Engineer: A tyrosine on one of the target's helices sits among three binder side chains: a methionine, an arginine and a phenylalanine. The target is a TIR domain-containing protein from carrot, Daucus carota subsp. sativus, possibly just one domain of it, and the binder is a nanobody.

Target sequence: MASPSSETSLPAAPNITYDVFLSFRGTDTRNIFTDHLYSALDRNGTRPFMDDPELRAGDIISESLLKAIRESKTYIIVFSVNYASSHWCLDELVEILNCSNTMKRLILPVFYHVDPYVVRHQQESFGTAFAEHERVDGFIRNIARVNKWKDTLKEVADLSGYHVLVNSSCSELAKQLRLHMHKHKINLYHSLSCEYPLFKNSY

Starting nanobody: DVQLQESGGGLVQAGGSLRLSCAASGSISSFYMWGWWRQAPGKEREFVARIFRSGITDLADSVKGRFTISIDSAENTLALQMNRLKPEDTAVYYCFARGLGLYWGQGTQVTVSS

Analyst: That is target Tyr38, numbering sequentially along each chain rather than by an antibody scheme. Every structure and binding effect here is a computational prediction, with no experimental measurement behind it. Each round tests a mutation against the parent, the best design so far.

Engineer: What does R50K do in the binder's CDR2?

Analyst: It comes out behind in the prediction. Binder Arg50 lies against target Tyr38 and forms a salt bridge with Asp42, while the lysine variant has no reliable pose. Lysine keeps the charge, so arginine's reach and flat guanidinium group probably matter too.

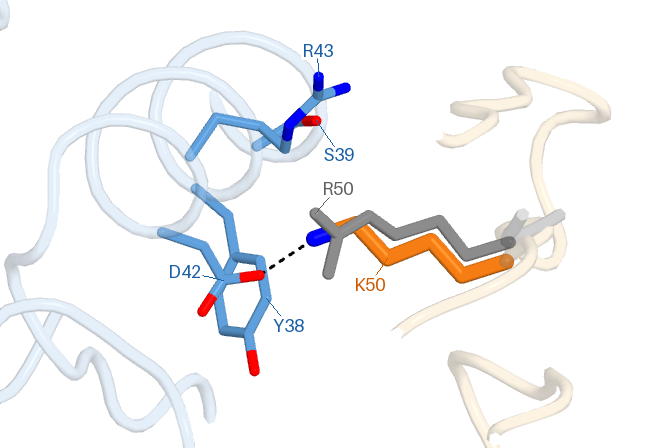
R50K beside target Tyr38, Ser39, Asp42 and Arg43, with the old side chain gray, the new one orange and target residues blue. In every panel, a dashed line is a polar contact in that particular model; the text follows the consensus of the predictions, so the two can differ.

Engineer: And R53Y, in the same loop?

Analyst: The predicted effect is negative. Tyrosine rests on target Leu55 as arginine does. Elsewhere, binder Arg98 gains packing on target Tyr18, but Asp58 loses its packing on target Arg43, and binder Tyr103 and Trp104 leave target Asn201. Covering Leu55 seems insufficient.

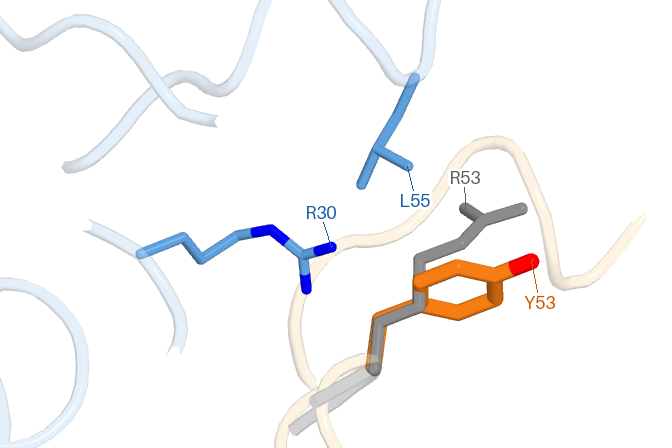
R53Y with target Arg30 and Leu55.

Engineer: How about I56N, also in CDR2?

Analyst: It comes out level with the parent. Isoleucine touches target Asn31 and His36, whereas asparagine meets target Ser64 and Lys67 in a different pose. With the whole binder moved, this says little about the original spot. We keep isoleucine.

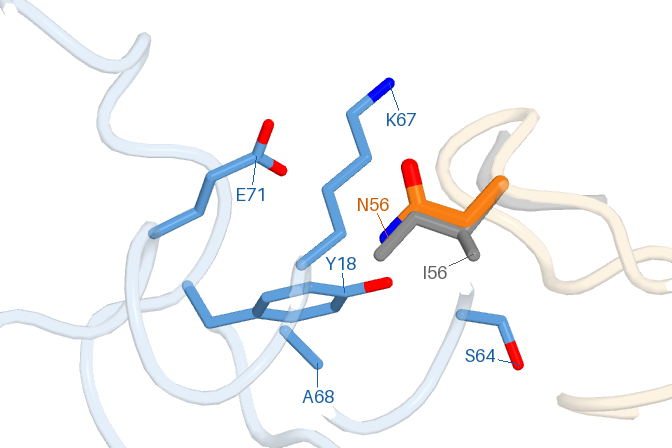
I56N with target Tyr18, Ser64, Lys67, Ala68 and Glu71, the old binder laid onto the new pose.

Engineer: What happens with M33V in CDR1?

Analyst: The predicted effect is neutral. The shorter valine still reaches target Tyr38, so either hydrophobic side chain appears adequate. The pose shifts, bringing binder Tyr32 against that ring and breaking the contacts with target Asn201. Methionine stays.

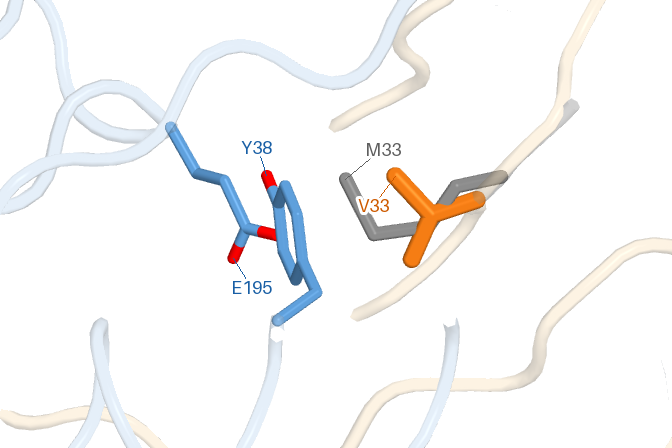
M33V with target Tyr38 and Glu195.

Engineer: And S30N, earlier in that loop?

Analyst: The prediction is essentially unchanged, so the parent stands. Both small polar residues only graze target Leu55. Binder Arg45 picks up a contact with target Tyr196, without apparent benefit.

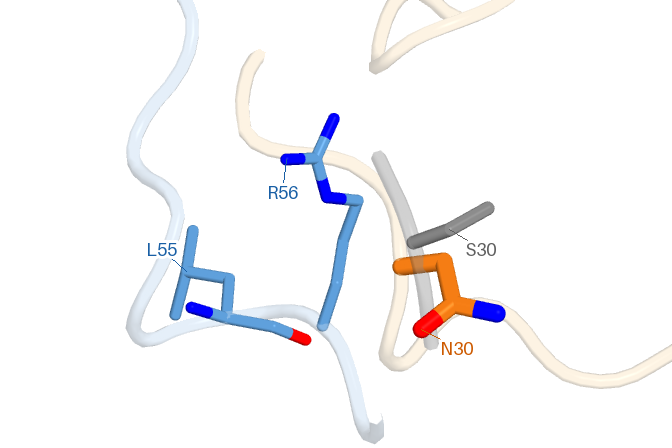
S30N with target Leu55 and Arg56.

Engineer: What about L100I in CDR3?

Analyst: It comes out neither ahead nor behind in the prediction. Leucine nestles against target Phe49, Arg56, Ser64 and Leu65. Isoleucine keeps the last two and trades the others for Asp51, while the binder again lets go of target Asn201. This patch seems to accept either branching pattern, and leucine remains.

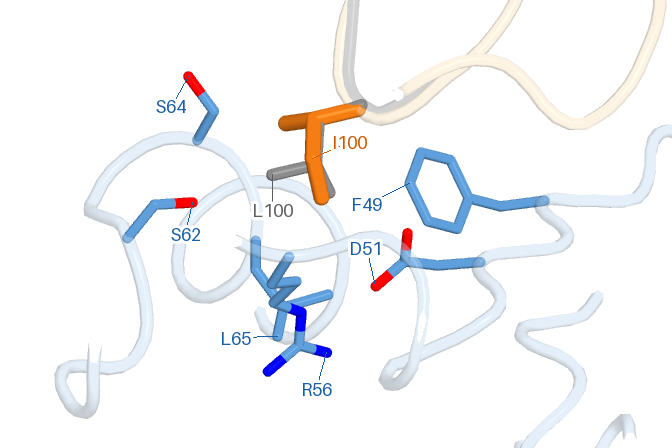
L100I with target Phe49, Asp51, Arg56, Ser62, Ser64 and Leu65.

Engineer: How does R98M fare, also in CDR3?

Analyst: It falls far behind in the prediction. Arginine donates a hydrogen bond to target Tyr18, and with methionine no dependable pose emerges. Methionine is long and flexible but lacks a charged, hydrogen-donating tip, which may be what this spot needs.

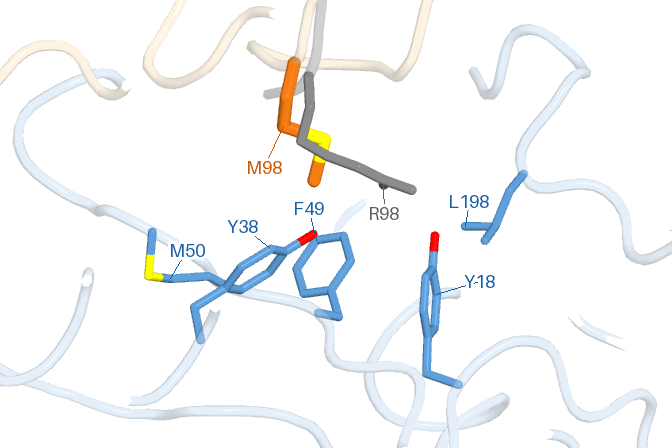
R98M laid onto the parent's pose, with target Tyr18, Tyr38, Phe49, Met50 and Leu198.

Engineer: What does Y32V do in CDR1?

Analyst: The predicted effect is positive. Tyrosine lies on target Met50 and Leu55 and hydrogen-bonds to the Met50 backbone. Valine gives up that bond and Leu55, but fits against Met50, Asp51 and Asp52. Binder Ser30 gains a backbone hydrogen bond to target Arg56, and binder Leu100 reaches Asp51, although the Asn201 contacts and some packing on target Arg43 disappear. The smaller side chain plausibly lets CDR1 settle closer to this target loop. This variant becomes the parent.

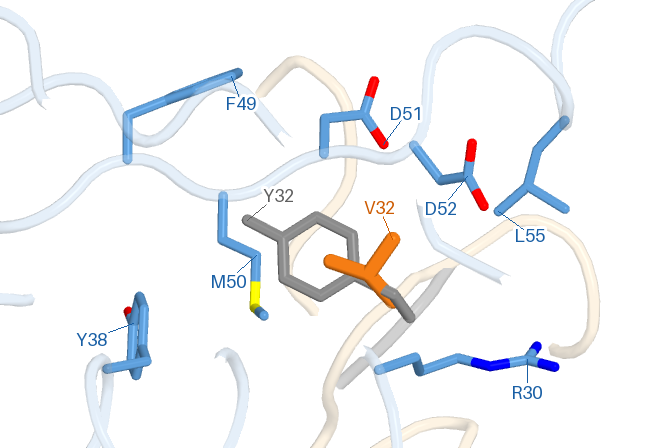
Y32V with target Arg30, Tyr38, Phe49, Met50, Asp51, Asp52 and Leu55.

Engineer: With that parent, what about R98F?

Analyst: Its predicted effect is strongly negative, and the binder cannot be placed with confidence. Phenylalanine might seem suited to the target's aromatic residues here, but like methionine it has no charge and cannot replace the hydrogen bond to Tyr18.

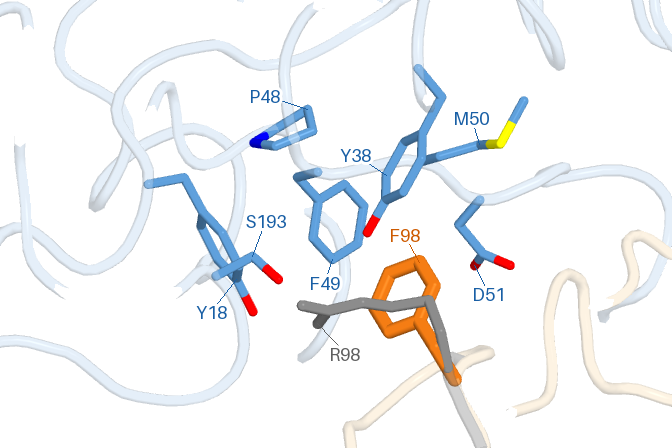
R98F laid onto the parent's pose, with target Tyr18, Tyr38, Pro48, Phe49, Met50, Asp51 and Ser193.

Engineer: And G99T, next door?

Analyst: That comes out far behind in the prediction. Glycine brushes target Phe49, Met50, Asp51 and Arg56, while threonine holds no consistent contact. Binder Ser30 loses its bond to Arg56, and binder Val32 leaves Asp51 and Asp52. A branched side chain may crowd this close approach or restrict a backbone shape that glycine allows.

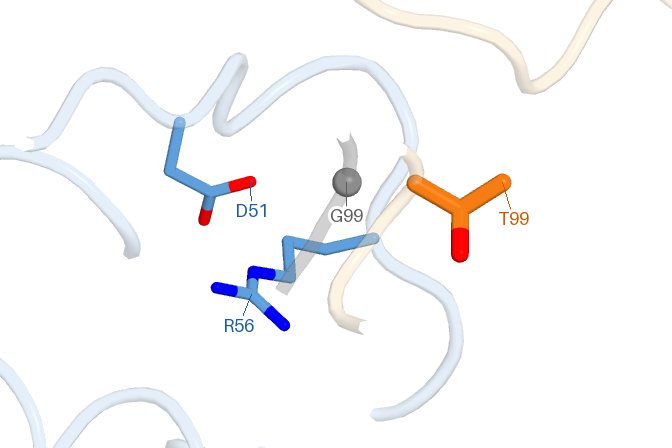
G99T with target Asp51 and Arg56.

Engineer: Back in CDR2, what does R53L do?

Analyst: The predicted effect is sharply negative, with no trustworthy pose. Arginine's contact is with target Leu55, which leucine might be expected to suit. Since tyrosine also does worse, the charge or long flexible chain may matter, but the contacts don't explain why.

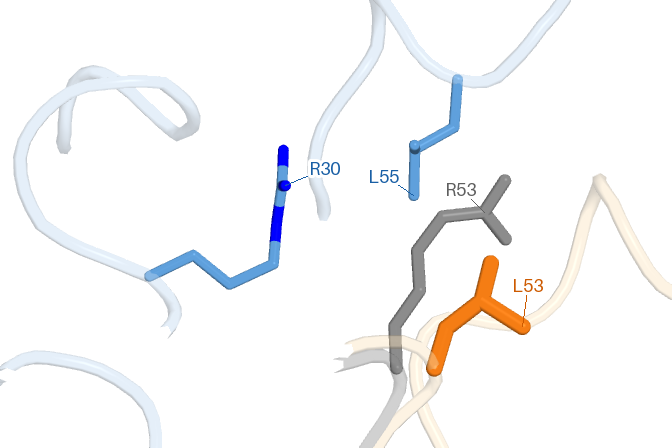
R53L with target Arg30 and Leu55.

Engineer: What about R50G?

Analyst: The prediction puts it far behind. In this parent, binder Arg50 hydrogen-bonds to target Ser39 and pairs with Asp42. Glycine removes the side chain that makes both links, and the pose becomes uncertain. Taken with lysine, this suggests the helix favors arginine's shape as well as its charge.

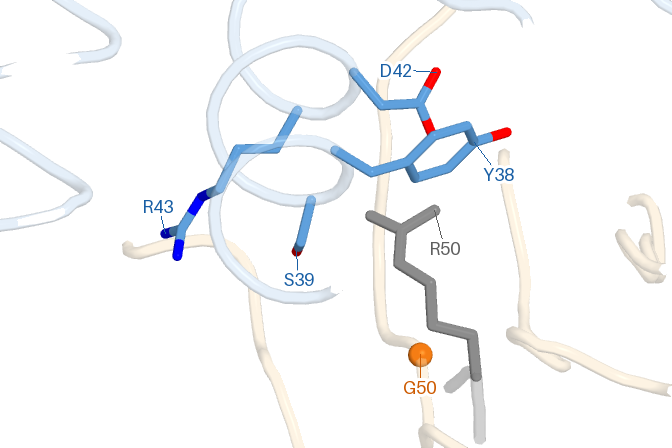
R50G with target Tyr38, Ser39, Asp42 and Arg43.

Engineer: How does L102P do in CDR3?

Analyst: It comes out ahead in the prediction. Leucine has no stable target contact in this parent, and proline only skims target Tyr18, but binder Arg98 gains packing on target Phe49. Proline restricts the backbone, so it may help by holding CDR3 in a useful shape. We carry it forward alongside Y32V.

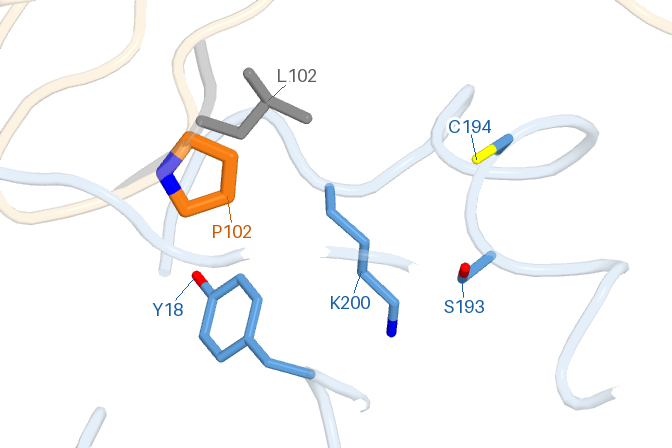
L102P with target Tyr18, Ser193, Cys194 and Lys200.

Engineer: And R98K on that parent?

Analyst: Here the predicted effect is negative. Arginine bonds to target Tyr18 and lies against Phe49 and Met50. Lysine keeps Phe49 and bonds to the Met50 backbone, but loses Tyr18. It costs less than methionine or phenylalanine do on earlier parents, suggesting that a charged donor helps and arginine's geometry fits best.

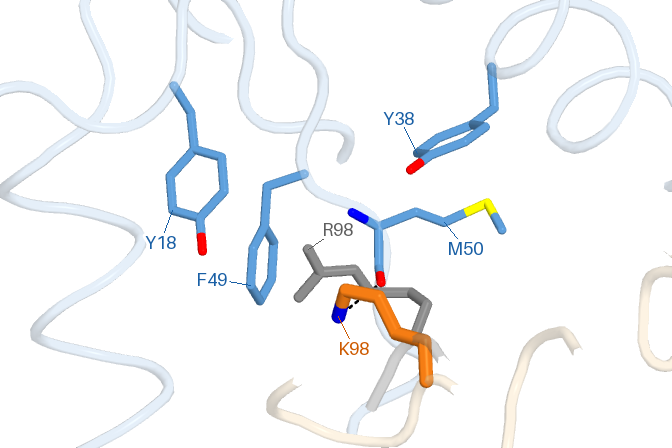
R98K with target Tyr18, Tyr38, Phe49 and Met50.

Engineer: What does I56T do in CDR2?

Analyst: It lands far behind in the prediction. Isoleucine now sits against target Ile32 and His36. Threonine instead touches and hydrogen-bonds to target Asp35, and binder Leu100 loses target Ser64. The new bond may not repay the lost nonpolar packing in this pose. Asparagine comes out level in a different pose, so this is no general rule against polar residues.

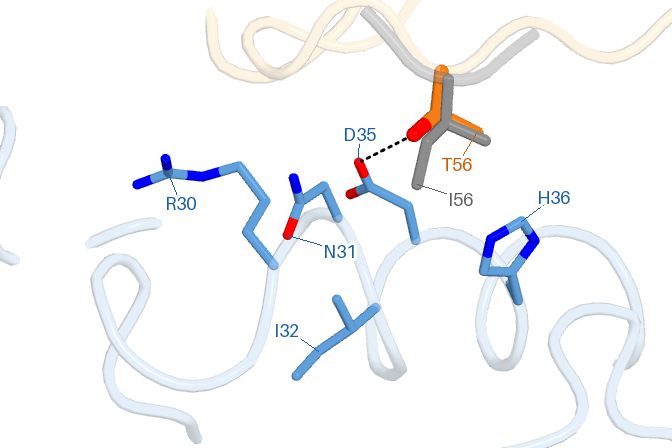
I56T with target Arg30, Asn31, Ile32, Asp35 and His36.

Engineer: Which design is best overall?

Analyst: The one carrying Y32V and L102P. It comes out far ahead of the start in the prediction, though its modelled interface is only moderately confident.

Final nanobody: DVQLQESGGGLVQAGGSLRLSCAASGSISSFVMWGWWRQAPGKEREFVARIFRSGITDLADSVKGRFTISIDSAENTLALQMNRLKPEDTAVYYCFARGLGPYWGQGTQVTVSS

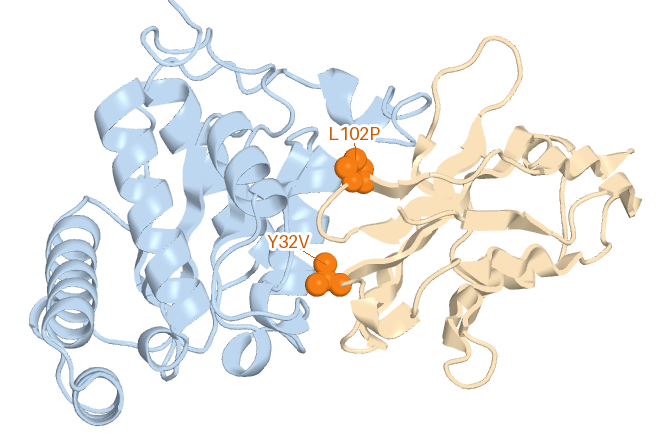
The final complex, with the target pale blue, the binder pale orange and the side chains that differ from the start as orange spheres.

Engineer: So what does this target want from a binder?

Analyst: Along the target helix, the predictions favor binder Arg50 facing Ser39 and Asp42, isoleucine at 56 against Ile32 and His36, and methionine or valine at 33 against Tyr38. Binder Phe52 also covers Tyr38, Ser54 bonds to target Asp35, and Asp58 and Asp61 pair with target Arg43, though no round mutates these four.

Around target Phe49 to Arg56, they favor a compact valine at binder position 32, arginine at 53, glycine at 99, and Arg98 reaching target Tyr18. Leucine or isoleucine suits binder position 100 near target Ser64 and Leu65, and proline at 102 seems to support CDR3.

The changes to avoid, according to the predictions, are replacing binder Arg50, Arg53 or Arg98, even with lysine at 50 or 98, and putting threonine at 56 or 99.